# Side-chain requirements of a minibinder against a deazaflavin-dependent oxidoreductase

The site studied here combines exposed hydrocarbon with abundant positive charge, as leucine, valine and phenylalanine side chains lie among arginines and lysines. A binder to such a surface has to cover the nonpolar parts while leaving the charged groups either paired or in water. The target was a nitroreductase family deazaflavin-dependent oxidoreductase from Actinomycetes, and the binder was a helical miniprotein of 82 residues. All structures and binding effects reported here were computed, and none was measured in an experiment.

Target sequence: MTDDRSSRVANLAARLLRTRWLVRAPIWIFRAGLGGVFGQRLLMLEHVGRKSRQPRYVVLEVVDRTETGYVLAAGFGERTQWLRNLDAHPGAHVSIGVRSRIPVEARRLTPAEAAETLQRYAARNPRAWAKLRPVFERTLGAPISESGTTLPMVALTETSPDA

Starting binder sequence: SISLPEQALIYSYAFLSLIDAKIAGASKATIKAKADRFEKELANLFDVIDEADKKDPDDEELNDIKQYSRFLYRLYAMIFGS

The two are predicted to dock like this:
């Protein structure tokens, strides 16, 4: 074997380490308290892994803001890990803007609620929606329209500790 | 054939190249060409994700890359889709 083979393995290992760091960098930005750079359009979800029972973190787009919370979409459909985790353990926390670890409770939207949410998103963000819709359809594996969709969506409602 | 982490890096570099061009005030034609390249690399990444998903849908690296792929695309859409 030659030094060239050893060098290729070392280069692959370095690439894998850089990729692992890079793909998790958005989480570290939020955990360092710097999530405000993303405004109100992205949040970090802290939730319970259904198998590990440990905290899991994911950064997601806010598709809609409500008086009591936020709406998220699972673009990879029902197999989406954070979605399945919330099905098992609906209590979670959200960091958004300068706010950190806001307690929330997850609820699945009905298809009618999902369609209405997408209608509002498309109306507010027509250029962004034109770019996002084909990506949602690609990862969902099904067409999406504002009149009806199988795109799984979740409402996160801020919980009041006084309850 | 390209590995999942290698394609994720290529996708990331395409985004950075597009961002560099925007900051530099590049022409509309240059921005479009780089945006087209970025979207092609996303499509390539989704193909690699699909193959990895068949093998082990619970793989932690796969799921991290899935979420990262959407995060970066959402940034792209916010910057270039408003």
């Amino acid at each position: 074997m030659t030094d060239d083979r050893s060098s290729r393995v070392a280069n692959l290992a370095a690439r894998l380490l850089r990729t692992r760091w890079l793909v998790r960098a958005p989480i570290w930005i939020f955990r360092a308290g710097l999530g405000g750079v993303f405004g109100q359009r992205l949040l970090m979800l802290e939730h319970v892994g259904r198998k590990s029972r440990q905290p899991r973190y994911v950064v997601l787009e806010v598709v809609d803001r409500t008086e009591t919370g936020y709406v998220l979409a699972a673009g990879f459909g029902e197999r989406t890990q954070w979605l399945r985790n919330l099905d098992a353990h609906p209590g979670a926390h959200v960091s958004i803007g300068v706010r950190s670890r806001i307690p929330v409770e997850a609820r699945r939207l009905t298809p009618a609620e999902a369609a209405e949410t997408l209608q509002r998103y498309a109306a507010r963000n027509p250029r962004a929606w034109a770019k996002l819709r084909p990506v949602f359809e690609r990862t969902l594996g099904a067409p999406i329209s504002e009149s009806g969709t199988t795109l799984p969506m979740v409402a996160l409602t801020e919980t009041s500790p006084d309850a | 054939s390209i590995s999942l982490p290698e394609q994720a890096l290529i996708y990331s570099y395409a985004f950075l190249s597009l961002i560099d061009a925007k900051i530099a005030g590049a022409s509309k034609a240059t921005i479009k060409a780089k945006a087209d390249r970025f979207e092609k690399e996303l499509a390539n990444l989704f193909d690699v994700i699909d193959e990895a998903d068949k093998k082990d849908p619970d793989d932690e690296e796969l799921n991290d890359i899935k979420q990262y792929s959407r995060f970066l695309y959402r940034l792209y859409a916010m910057i270039f889709g408003s």

In the starting model, the binder's first helix met the target helix bearing Arg15 and Thr19. Its second helix lay against target Phe76 and the stretch from Lys131 to Thr139, and its third ran across the site from target Arg56 to Ala128. Each variant was made from the running best, initially the starting design, and compared with it.

## 1. Glu6Gln

Glu6Gln sent computed binding sharply down. Glu6, in the binder's first helix, had formed a salt bridge with target Arg15, and the variant could not be placed on the target with confidence. Glutamine is close to glutamate in size but neutral, which suggested that the negative charge mattered here. The starting design was retained.

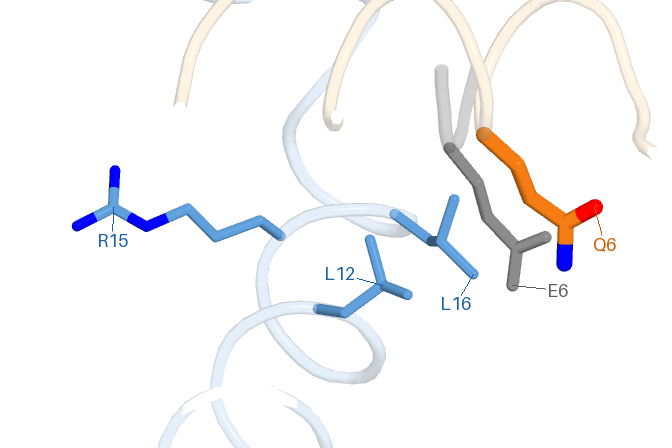
Glu6Gln is shown near target Leu12, Arg15 and Leu16, with the old side chain gray, the new one orange and the target's residues blue. In every panel, a dashed line is a polar contact in that particular model; the description keeps to bonds found in a majority of the models.

## 2. Gly81Ala

Gly81Ala was predicted to be damaging and was not kept. Gly81, at the end of the binder's third helix, had made a backbone-to-backbone hydrogen bond with target Ala128, whereas alanine rested against target Lys131. Binder Pro5 also lost its packing on target Leu16 and Thr19, and binder Arg70 its hydrogen bond to target Thr139. The small new contact apparently did not make up for these losses.

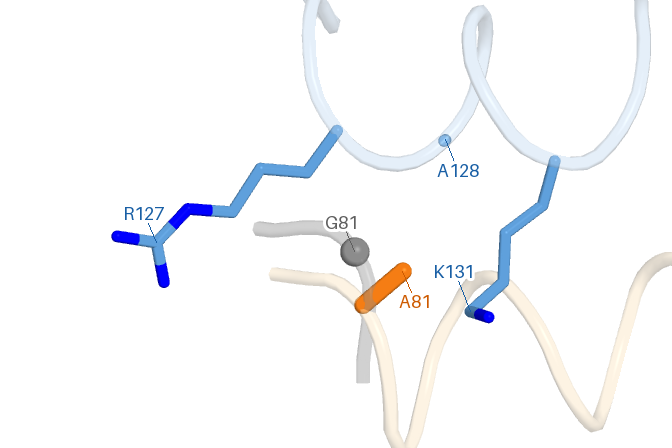
Gly81Ala is shown with target Arg127, Ala128 and Lys131.

## 3. Leu75Pro

With Leu75Pro, computed binding fell steeply, and the mutation was discarded. Leu75, in the binder's third helix, had packed against target Phe38, but no reliable complex was predicted for the variant. Proline has less nonpolar reach and cannot donate a backbone hydrogen bond, so it probably both removed that contact and distorted the helix carrying much of the interface.

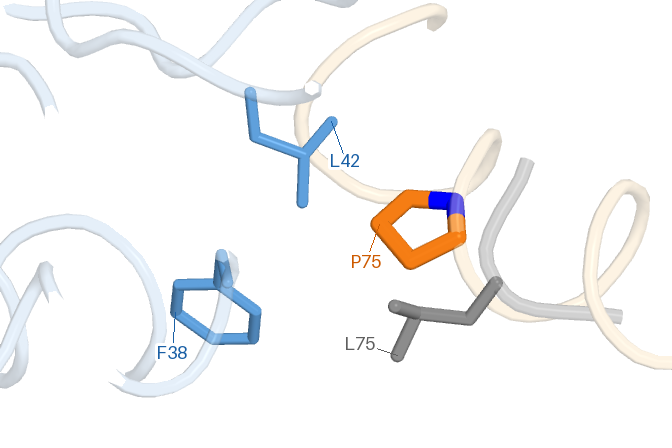
Leu75Pro is laid onto the earlier design's pose, beside target Phe38 and Leu42.

## 4. Leu9Ala

Leu9Ala was predicted to be strongly damaging. Leu9, in the binder's first helix, had lain against target Thr19. Alanine made no consistent contact with the target, and binder Pro5 lost Thr19 as well. A longer nonpolar side chain therefore seemed to help seat this helix. The starting design remained the running best.

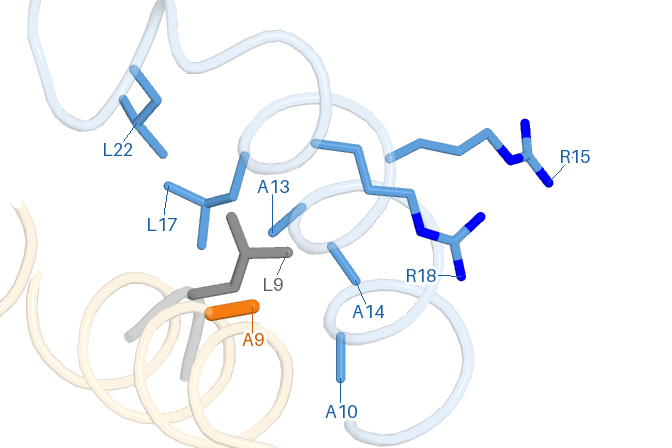
Leu9Ala is shown with target residues including Ala14, Arg15, Arg18 and Leu22.

## 5. Ser82Asn

Computed binding went up with Ser82Asn. Ser82, the binder's last residue, lay just beyond the third helix and had only grazed target Arg127. Asparagine brushed both Arg127 and Ala128, but contacts this light did not clearly explain the gain. The variant became the running best.

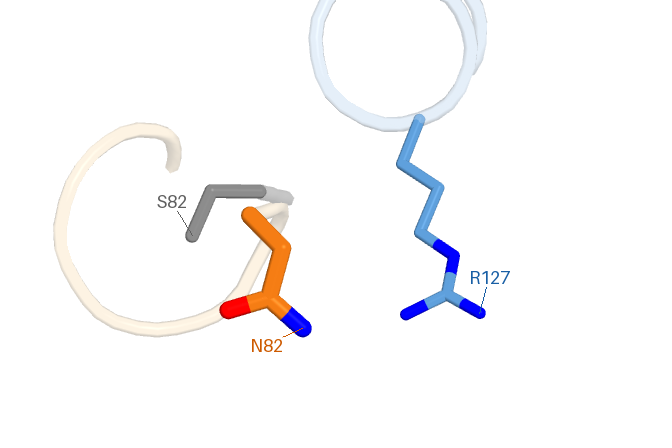
Ser82Asn is shown beside target Arg127.

## 6. Ala77Val

Ala77Val was predicted to be advantageous. In the running best, Ala77 of the binder's third helix had packed against target Leu132 alone, while valine also reached Ala128 and Lys131. Its extra methyl groups probably filled space along this target helix, where even the lysine offers a hydrocarbon stem. Elsewhere, binder Leu9 gained contact with target Thr19, and binder Met78 with target Leu42. The running best now carried Ala77Val/Ser82Asn.

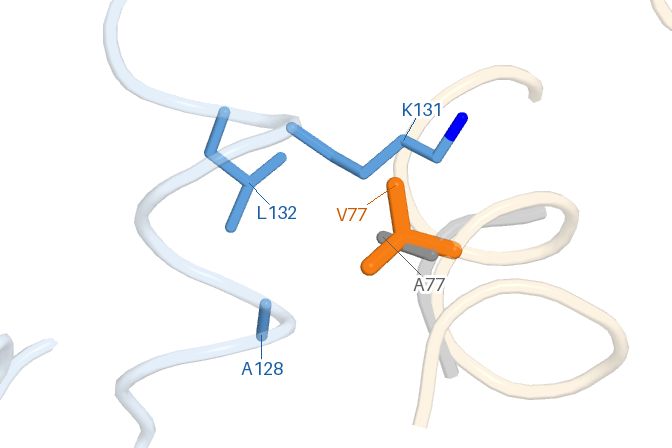
Ala77Val is shown with target Ala128, Lys131 and Leu132.

## 7. Tyr68Phe

Tyr68Phe was predicted to be tolerated, leaving computed binding about level. Both rings packed from the binder's third helix against target Leu22 and Val23, although the variant lost the contact between binder Met78 and target Leu42. The tyrosine hydroxyl thus appeared to add little on this nonpolar patch. Without a gain, the running best kept Tyr68.

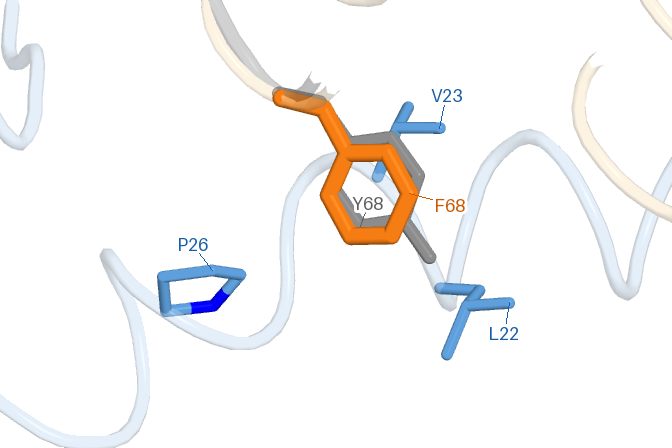
Tyr68Phe is shown with target Leu22, Val23 and Pro26.

## 8. Phe46Gln

A large drop in computed binding followed Phe46Gln, which was not carried forward. Phe46, in the binder's second helix, had packed against target Phe76, Val135, Arg138 and Thr139. Glutamine retained only Arg138, and binder Ile49 also lost target Phe76.

There were some compensations: binder Arg70 reached target Val135, binder Tyr76 packed on target Lys131, and binder Arg74 no longer lay close to the like charge of target Arg41. These were insufficient, most likely because a flexible polar amide could not replace a broad ring on a largely hydrophobic surface.

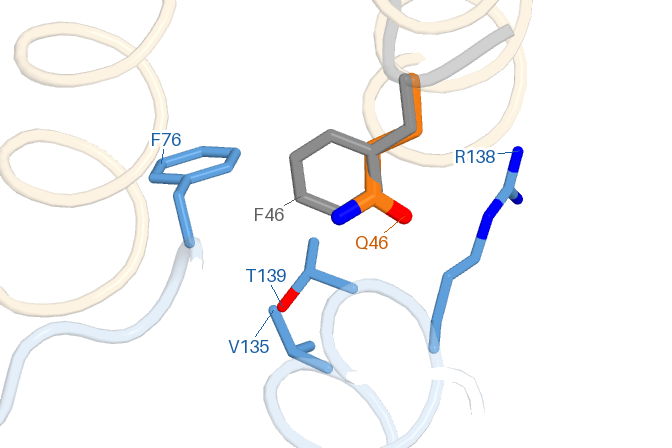
Phe46Gln is shown with target Phe76, Val135, Arg138 and Thr139.

## 9. Leu75Lys

Leu75Lys was predicted to be severely damaging. Where binder Leu75 had met target Phe38, the lysine variant had no dependable bound arrangement. Lysine suits a helix, so the likelier cause was the replacement of a branched hydrocarbon by a charged chain in a nonpolar spot. The running best was unchanged.

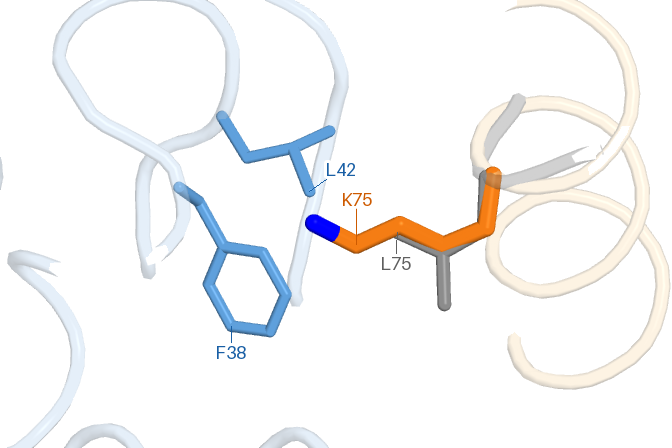
Leu75Lys is superimposed on the earlier design's pose, near target Phe38 and Leu42.

## 10. Arg70Lys

Computed binding went down with Arg70Lys, and arginine was kept. From the binder's third helix, Arg70 had packed against target Gly75, Phe76 and Phe136 and hydrogen-bonded to Thr139. Lysine preserved that bond and packed on Gly75, Phe76 and Thr139, but did not contact Phe136. Binder Phe46 and Ile49 both lost target Phe76, and binder Leu9 lost target Thr19. Since the charge was the same, arginine's length and flat guanidinium group were probably what fitted it to these aromatic surroundings.

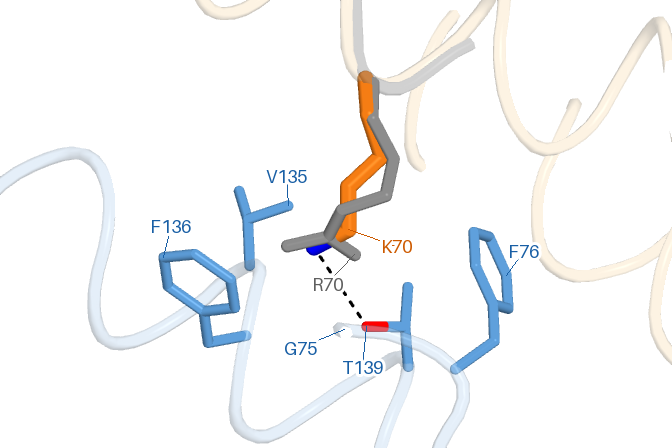
Arg70Lys is shown with target Gly75, Phe76, Val135, Phe136 and Thr139.

## 11. Phe71Met

Phe71Met lowered computed binding greatly and was set aside. Phe71, in the middle of the binder's third helix, had sat among target Pro26, Phe38, Leu42 and Val59. With methionine, the position of the binder on the target became uncertain. Hydrophobicity alone thus seemed inadequate, and the pocket probably needed the breadth and rigidity of a ring.

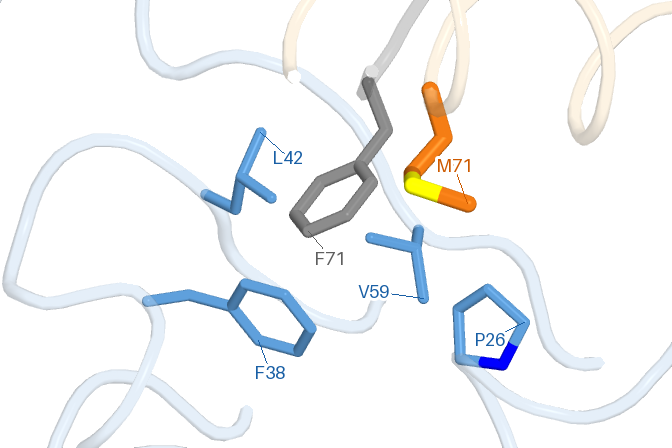
Phe71Met is shown with target Pro26, Phe38, Leu42 and Val59.

## 12. Glu60Trp

The predicted effect of Glu60Trp was highly damaging. Glu60, near the start of the binder's third helix, had formed a salt bridge with target Arg56, and the variant yielded no trustworthy model of the complex. Tryptophan both removed the charge and added a bulky ring, so either could have been responsible. The running best retained Glu60.

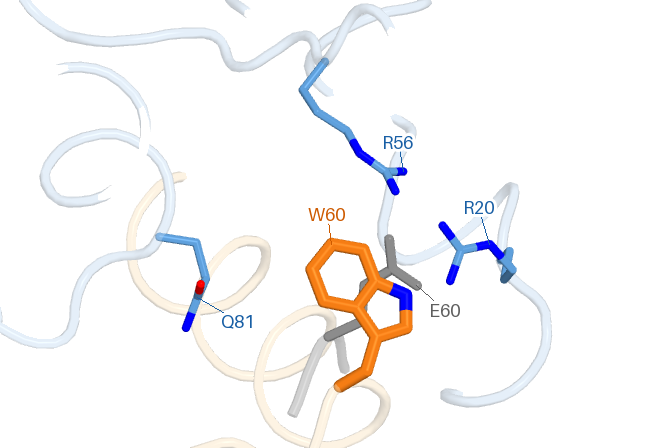
Glu60Trp is shown with target Arg20, Arg56 and Gln81.

## 13. Phe46Pro

Computed binding dropped far below that of the running best with Phe46Pro, and the mutation was rejected. The binder's ring had covered target Phe76, Val135, Arg138 and Thr139, whereas the proline variant gave no convincing docked structure. As with glutamine, loss of the aromatic surface was a likely cause, and proline may also have bent the second helix.

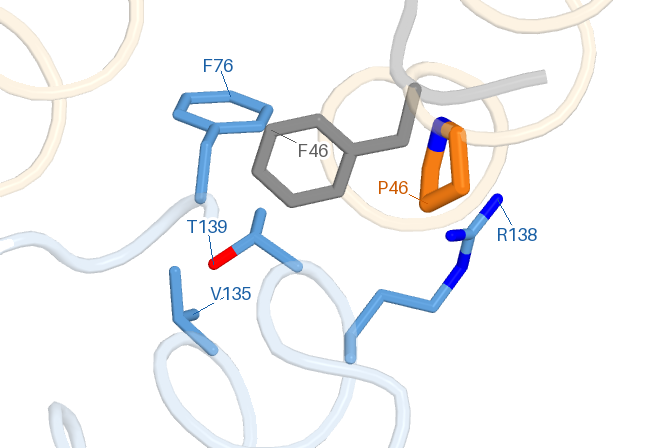
Phe46Pro is overlaid on the earlier design's pose, with target Phe76, Val135, Arg138 and Thr139.

## 14. Gly81Phe

Gly81Phe raised computed binding. In the running best, binder Gly81 had made only glancing contact with target Arg127. Phenylalanine packed against Arg127 and Lys131, and binder Phe80 gained a backbone hydrogen bond to Arg127. Binder Val77 gave up target Lys131, and binder Met78 gave up target Leu42.

A ring can lie along the long side chains of arginine and lysine, which may explain why it helped where the much smaller alanine had not. However, alanine had been tested in the starting design, where glycine had a hydrogen bond to lose. The running best became Ala77Val/Gly81Phe/Ser82Asn.

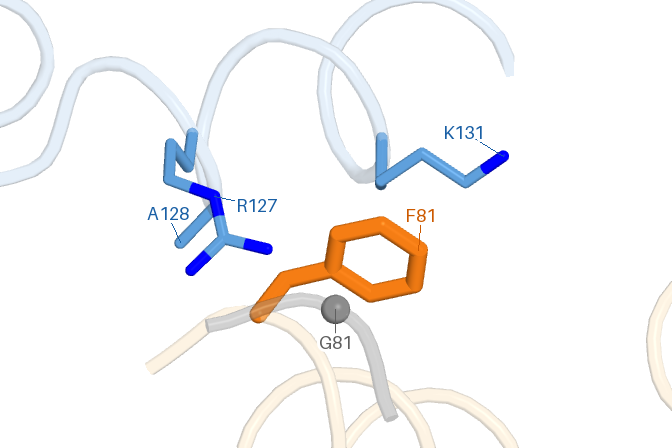
Gly81Phe is shown with target Arg127, Ala128 and Lys131.

## 15. Leu75Phe

Leu75Phe was predicted to be heavily damaging and was not adopted. Like leucine, phenylalanine packed against target Phe38, and binder Asp53 gained a salt bridge with target Arg79. However, binder Phe46 lost target Thr139, and binder Arg70 lost target Phe136. The larger ring may have shifted the binder, although these changes did not fully account for so large a drop. Together with the proline and lysine variants, this suggested a need for leucine's particular size and shape.

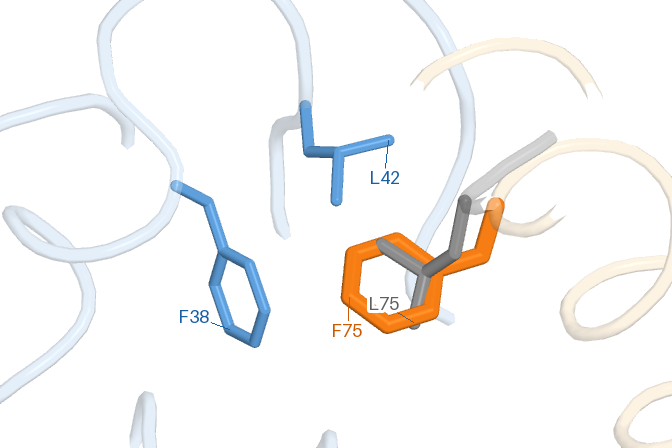
Leu75Phe is shown with target Phe38 and Leu42.

## The final design

The best design overall was Ala77Val/Gly81Phe/Ser82Asn. Its computed binding was far above that of the starting design, and its interface was predicted with confidence.

Final binder sequence: SISLPEQALIYSYAFLSLIDAKIAGASKATIKAKADRFEKELANLFDVIDEADKKDPDDEELNDIKQYSRFLYRLYVMIFFN

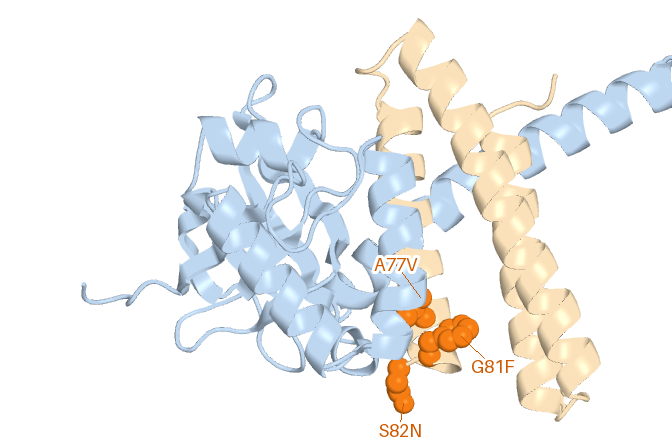
The whole final complex is shown with the target pale blue, the binder pale orange and the side chains that differ from the start as orange spheres.

## What the predictions favored at this site

The predictions favored closely fitted nonpolar side chains on the binder: phenylalanine at 46 against target Phe76 and Val135, phenylalanine at 71 in the pocket lined by target Pro26, Phe38, Leu42 and Val59, and leucine at 75 against target Phe38. Leucine was preferred to alanine at binder position 9, and arginine to lysine at 70, while position 68 accepted tyrosine or phenylalanine.

Glutamate was favored at binder positions 6 and 60, although only Glu6 still showed its salt bridge in the final model. Binder Glu39, Asp47, Asp50, Asp58 and Asp64 also paired with basic target residues there, but were not tested.

The predicted gains all came at the binder's C-terminal end, facing target Arg127 to Leu132, from valine at 77, phenylalanine at 81 and, for less clear reasons, asparagine at 82. The predictions argued against proline within the contacting helices, polar or charged groups on the hydrophobic patches, and loss of the tested acids. They also warned against assuming that similar residues are interchangeable, since methionine at 71 and phenylalanine at 75 both fared far worse than the nonpolar residues they replaced.